# Fitting a minibinder to an Enterobacterales DNA-binding protein

The surface covered by this 72-residue minibinder was a largely helical face of a DNA-binding protein from Enterobacterales. It offered a hydrophobic stretch of leucine, alanine and tyrosine side chains, along with polar and charged groups. All structures and outcomes here came from computation, and none was measured experimentally.

Target sequence: MATMIKKGAGIKLPDCPIVFYLPQPSLSLTDYAAQTGQTERAVRQQADNNQLVLMKEKAGRERRVNMVYLLLSAYEEAQEALSQKVK

Starting binder: SMTIEEFLVTLAELARKKGDKELRLIAYELFEAVFGPEKVDPEFFEAYNNDIEAFVEIVKEAVKERLEELAS

Residues below are the binder's unless marked as the target's. In the starting design, the initial lead, helix 1 lay along the target helix carrying Ala74 and Ala78. Helix 2 reached target Tyr21, Tyr32, Thr36 and Leu71, while Tyr48 in helix 3 hydrogen-bonded to the backbone of target Gln35.

## 1. S1M+T10A+I26L

The change was S1M+T10A+I26L, and the predicted hold on the target became far looser. In the current lead, N-terminal Ser1 touched target Asp15, Thr10 in helix 1 met target Ala78 and Leu82, and Ile26 in helix 2 rested on target Leu71. The variant could not be placed reliably, so its contacts were unknown.

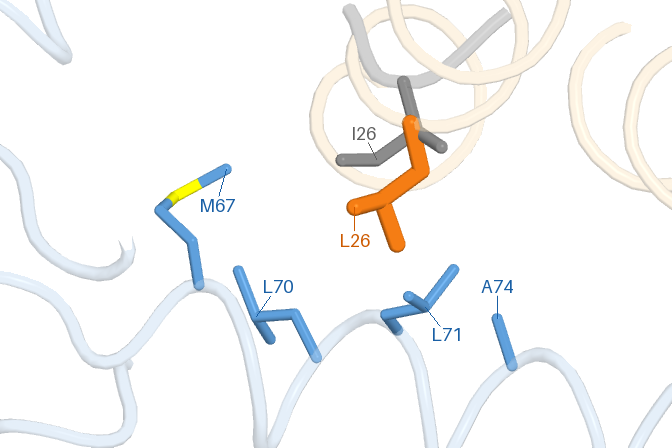
I26L beside target Met67, Leu70, Leu71 and Ala74, with the old side chain gray, the new one orange and target residues blue. Each close-up shows one of several predicted models, with close polar atoms joined by dashes; the text goes by what most predictions agree on, which may be fewer bonds.

## 2. S1N+L11V+E13K+K18Q

Next came S1N+L11V+E13K+K18Q, for which predicted binding worsened greatly, leaving no dependable complex. Ser1 had touched target Asp15, and Leu11 target Ala74. In helix 1, Glu13 and Lys18 had formed salt bridges with target Lys85 and Glu77, respectively. Reversing one charge and removing the other plausibly contributed.

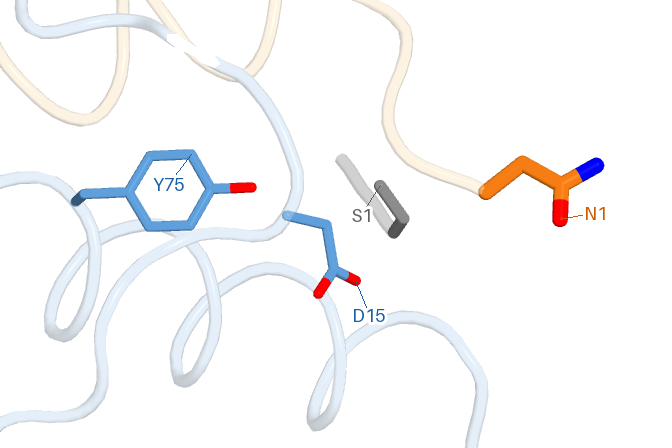
S1N overlaid on the earlier pose, with target Asp15 and Tyr75.

## 3. M2F

When the binder underwent M2F, its complex was predicted to form far less readily. Like Met2 in the N-terminal loop, Phe2 lay against target Tyr75, Ala78, Gln79 and Leu82. Glu22 even gained contact with target Leu70, and Leu30 with target Leu71. The contacts did not explain the loss; perhaps flexible methionine fitted better than a rigid ring.

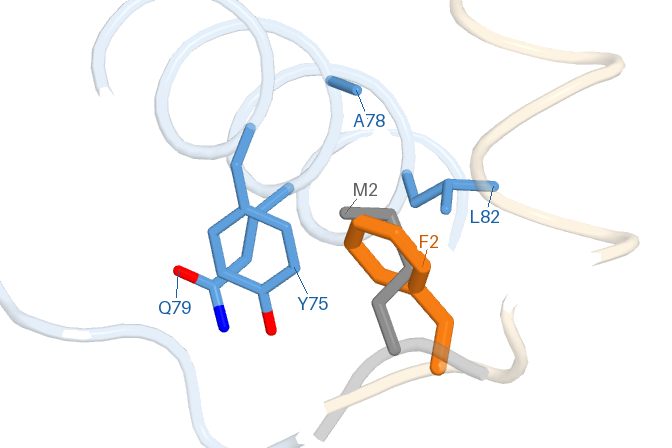
M2F with target Tyr75, Ala78, Gln79 and Leu82.

## 4. E6D+L11R+K21D+L25Q

The E6D+L11R+K21D+L25Q variant's predicted engagement faded sharply, and its position was uncertain. Glu6 had grazed target Leu82, Leu11 had met target Ala74, and Lys21 target Gln38. Leu25 in helix 2 had nestled among target Tyr32, Gln35, Thr36 and Met67. Replacing both leucines with polar residues may have sacrificed hydrophobic packing.

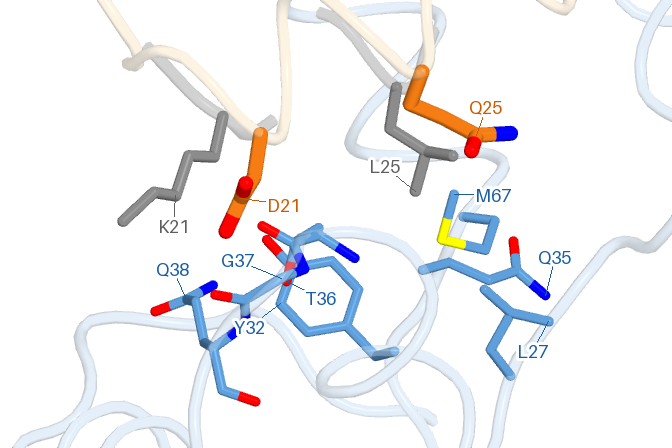
L25Q and K21D overlaid on the earlier pose, with target Tyr32, Gln35, Thr36, Gln38 and Met67.

## 5. I4A+F7M+K21R+L25N

The change was I4A+F7M+K21R+L25N; the computed hold was much looser, with no trustworthy arrangement. In helix 1, Ile4 had touched target Tyr21, while Phe7 had spanned target Ile18, Leu71, Ala74, Tyr75 and Ala78. Losing that ring was a likely cost, but could not be separated from shortening Ile4 or replacing Lys21 and Leu25.

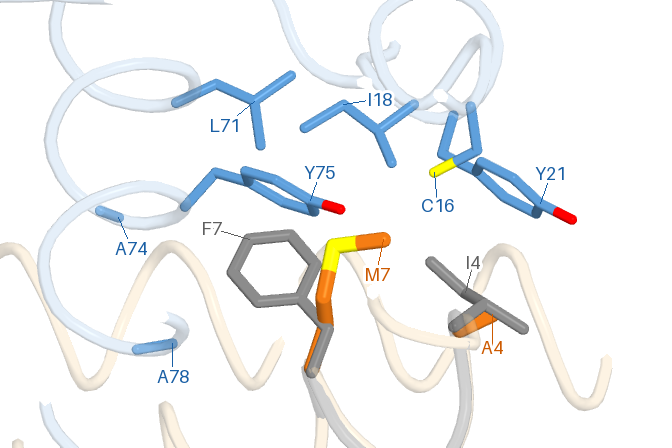
F7M and I4A overlaid on the earlier pose, with target Ile18, Tyr21, Leu71 and Tyr75.

## 6. E6V+K18L+R24M+E29Y

With E6V+K18L+R24M+E29Y, predicted binding held about level. Val6 settled against target Leu82. In helix 2, Tyr29 kept Glu29's contact with target Pro23, added target Leu22 and Met67, and hydrogen-bonded to target Gln35.

However, Leu18 lost the salt bridge to target Glu77, and Met24 lost Arg24's hydrogen bond to the target Thr36 backbone. Asp20 approached the like-charged target Glu77, and Leu14 and Val34 shed some packing. Gains and losses may have cancelled, and the current lead stayed.

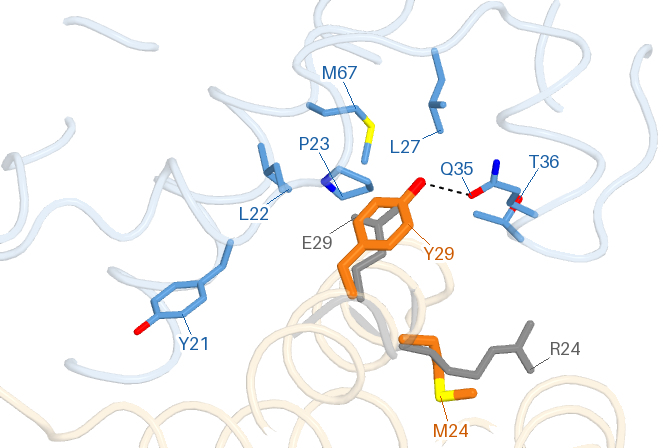
E29Y and R24M with target Leu22, Pro23, Gln35, Thr36 and Met67.

## 7. L11V+L25R+I26V

Given L11V+L25R+I26V, the complex was expected to form far less readily, and no reliable structure emerged. The valines shortened side chains that had reached target Ala74 and Leu71, while arginine put a charge where Leu25 had met target Tyr32 and Met67. Either kind of change could have hurt.

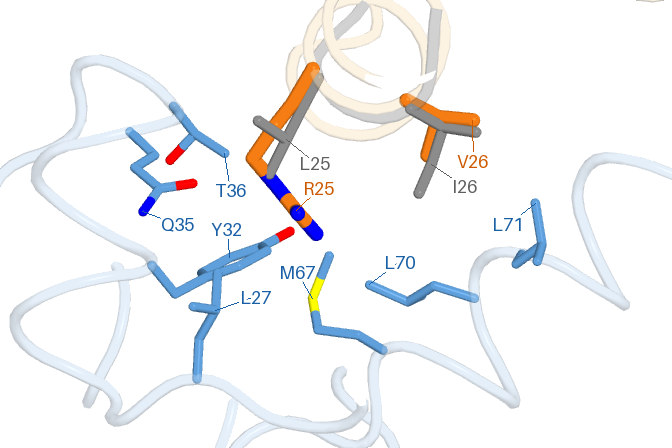
L25R and I26V overlaid on the earlier pose, with target Tyr32, Thr36, Met67 and Leu71.

## 8. G19K+Y28F+V34I

The G19K+Y28F+V34I variant's predicted engagement intensified, and it became the current lead. Neither loop position 19 nor helix 2 position 28 made lasting target contact, before or after. Ile34, like Val34, leaned on target Tyr21. Its extra carbon may have fitted the ring better, or the other substitutions may have helped the fold; the contacts did not say.

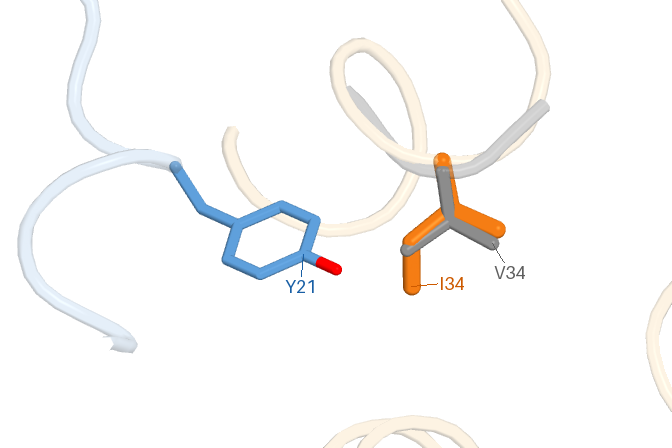
V34I beside target Tyr21.

## 9. E29N

The change was E29N, and the modelled hold became tighter. Asn29 touched target Pro23 as Glu29 had, while Leu14 lost contact with target Ala78, so no added contact explained the gain. A shorter, neutral side chain may have cost less to shield from water beside the proline. This design became the current lead.

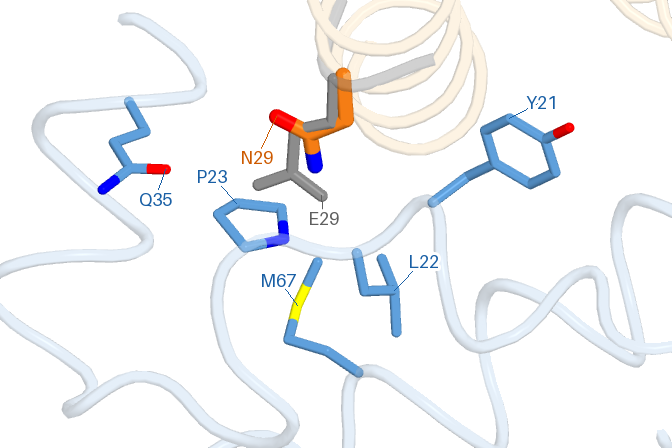
E29N with target Tyr21, Leu22, Pro23, Gln35 and Met67.

## 10. E6R+T10F+I26V

For E6R+T10F+I26V, predicted binding worsened severely, and the binder had no credible placement. In the current lead, Glu6 met target Leu82, Thr10 target Ala78, and Ile26 target Leu71. Phenylalanine might have crowded the facing helices, or valine left a gap, but neither was tested alone.

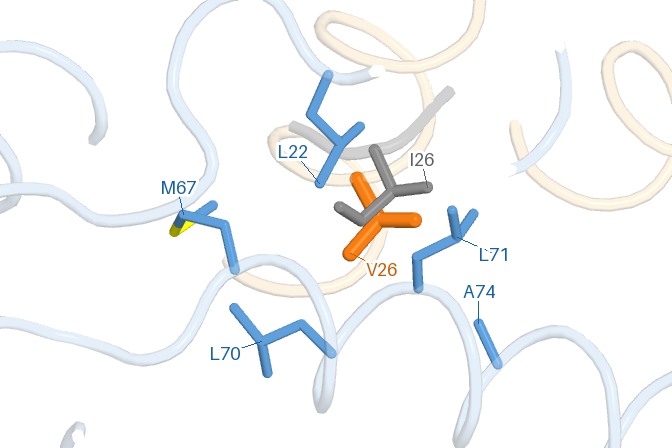
I26V with target Met67, Leu70, Leu71 and Ala74.

## 11. M2L+I26V+L30Q

After M2L+I26V+L30Q, the complex was predicted to form less readily. Leu2 kept methionine's partners and added a backbone hydrogen bond to target Tyr75. Gln30 in helix 2 stayed against target Tyr21 and hydrogen-bonded to its backbone. Val26 touched target Ala74 instead of Leu71. The new hydrogen bonds apparently did not repay the reduced hydrophobic bulk.

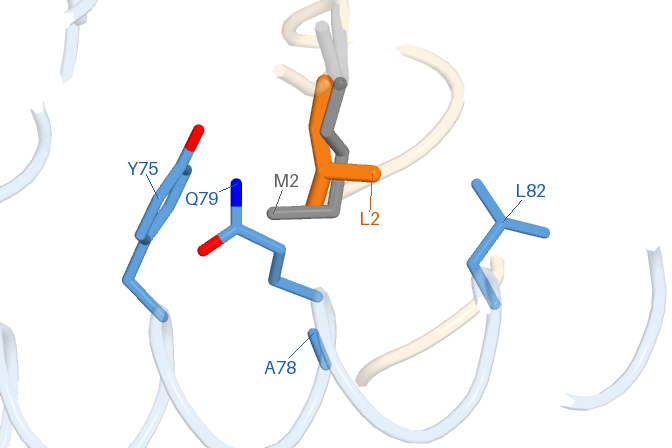
M2L with target Tyr75, Ala78, Gln79 and Leu82.

## 12. L25I

The L25I variant's computed engagement faded greatly. In the current lead, Leu25 touched target Tyr32, Gln35 and Thr36; Ile25 exchanged target Tyr32 for Met67. Leucine and isoleucine share a size but branch at different carbons, so this single substitution suggested that the site depended on shape as well as hydrophobicity.

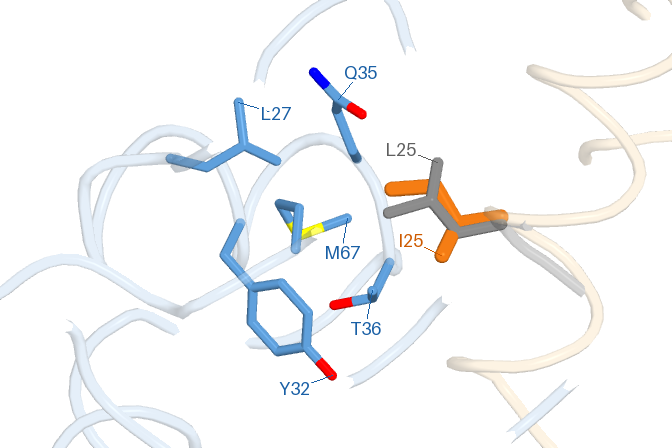
L25I with target Leu27, Tyr32, Gln35, Thr36 and Met67.

## 13. L23R+R24N+I26F+I34E

The change was L23R+R24N+I26F+I34E, and the predicted hold was far looser, with no convincing binding geometry. These helix 2 positions had contacted target Ala74, the Thr36 backbone, Leu71 and Tyr21, respectively. New charges, a shorter hydrogen-bond donor and a bulky ring arrived together, so the cause remained open.

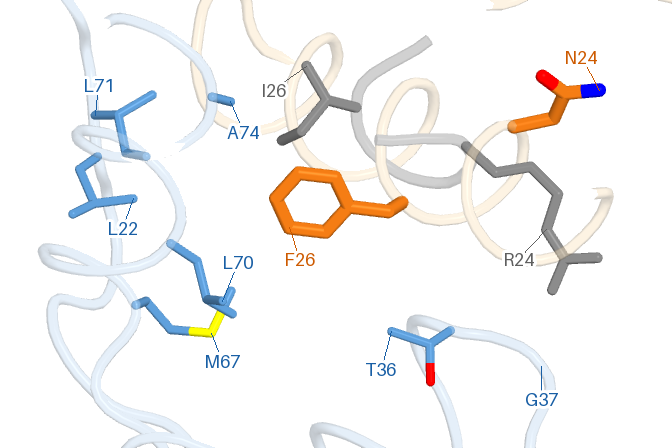
R24N and I26F with target Thr36, Gly37, Leu71 and Ala74.

## 14. E22Q

With E22Q, predicted binding held roughly steady, and the current lead was kept. Like Glu22 in helix 2, Gln22 hydrogen-bonded to target Tyr32 and touched target Leu70, although it no longer packed against the tyrosine. The negative charge therefore seemed dispensable.

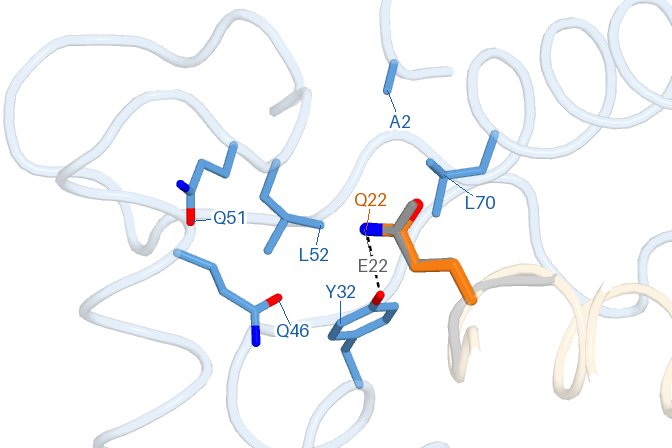
E22Q with target Tyr32, Gln46, Gln51, Leu52 and Leu70.

## 15. M2L+F7Y+L25F

When the binder underwent M2L+F7Y+L25F, the complex was expected to form much less readily and could not be modelled with confidence. Met2 and Phe7 had shared target Tyr75 and Ala78, and Leu25 had met target Tyr32. Burying a hydroxyl at position 7 was one possible cost, since the other substitutions each appeared in a separate design that retained an interface.

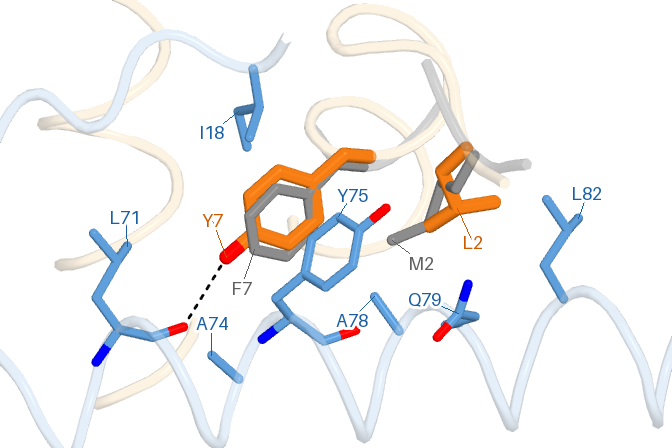
F7Y and M2L with target Ile18, Leu71, Tyr75, Ala78 and Leu82.

## 16. L11A+D20S+L23K+F45Q

The L11A+D20S+L23K+F45Q variant's predicted engagement strengthened, making it the current lead. Lys23 kept Leu23's contact with target Ala74 and added packing and a salt bridge with target Glu77. Lysine plausibly suited this spot because its hydrocarbon stem can pack while its tip pairs with an acid.

Ala11 gave up Leu11's contacts with target Ala74 and Ala78, Leu14 regained target Ala78, and Glu22 lost its hydrogen bond to target Tyr32. Loop position 20 and helix 3 position 45 still made no persistent target contact. No substitution could be credited alone.

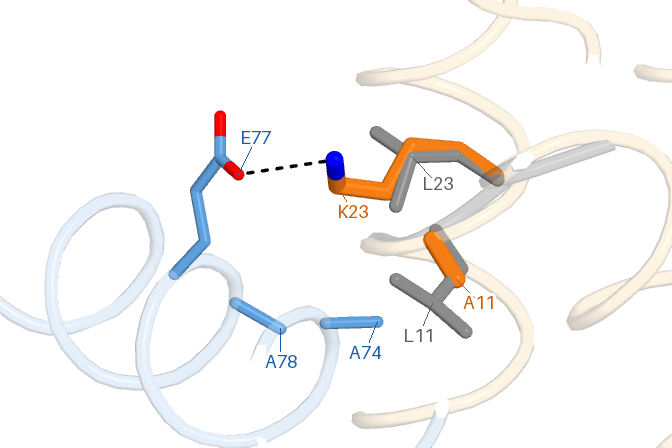
L23K and L11A with target Ala74, Glu77 and Ala78.

## 17. E6K+T10V+L14E+L25F

The change was E6K+T10V+L14E+L25F, and the computed hold loosened. Lys6 kept contact with target Leu82, which Val10 now reached alongside target Ala78. Whereas Leu14 had covered target Glu77, Ala78 and Ala81, Glu14 only brushed the last. Phe25 traded target Tyr32 for Leu27.

Lys21 gained a hydrogen bond to the target Gly37 backbone, but target Glu77 lost its salt bridge with Lys18 and its packing with Lys23. Placing an acid near that glutamate may have contributed, as may the altered fit at position 25.

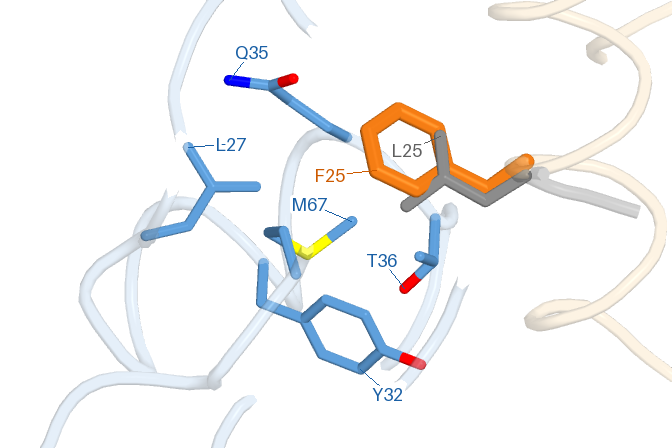
L25F with target Leu27, Tyr32, Gln35, Thr36 and Met67.

## What this target wanted from a binder

Design 16 was the best overall, with far better predicted binding than the start. It carried G19K+Y28F+V34I, E29N and L11A+D20S+L23K+F45Q.

Final binder: SMTIEEFLVTAAELARKKKSKEKRLIAFNLFEAIFGPEKVDPEFQEAYNNDIEAFVEIVKEAVKERLEELAS

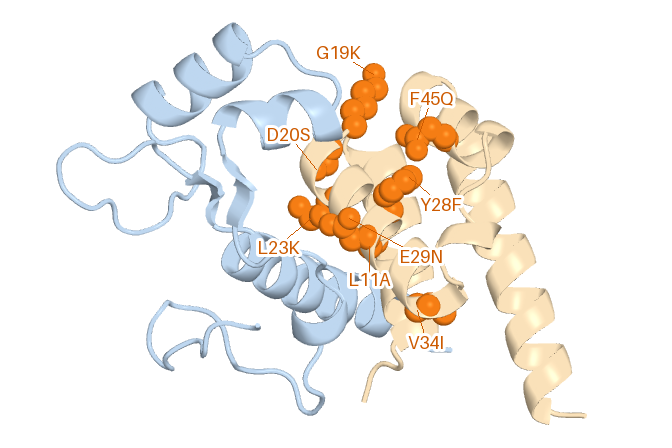
The whole final complex, with the target pale blue, the binder pale orange and side chains that differ from the start as orange spheres.

The predictions favored a closely fitted hydrophobic center. Single substitutions supported flexible Met2 against target Tyr75 and Leu82, and Leu25 beside target Tyr32. Combined substitutions suggested, less directly, keeping Phe7, Leu14 and Ile26 against the target helix from Leu71 to Ala81, and aliphatic Ile4, Leu30 and Ile34 around target Tyr21.

Around that center, they favored small, neutral Asn29 by target Pro23 and accepted glutamate or glutamine at position 22. The best design also paired Lys18 and Lys23 with target Glu77, and Glu13 with target Lys85, while Arg24 and Tyr48 hydrogen-bonded to the target backbone.

The predictions disfavored phenylalanine at position 2 and every design that replaced Phe7, Leu25 or Ile26, even conservatively. Designs that put polar side chains at positions 14, 30 or 34 also fell behind, though always with other substitutions present.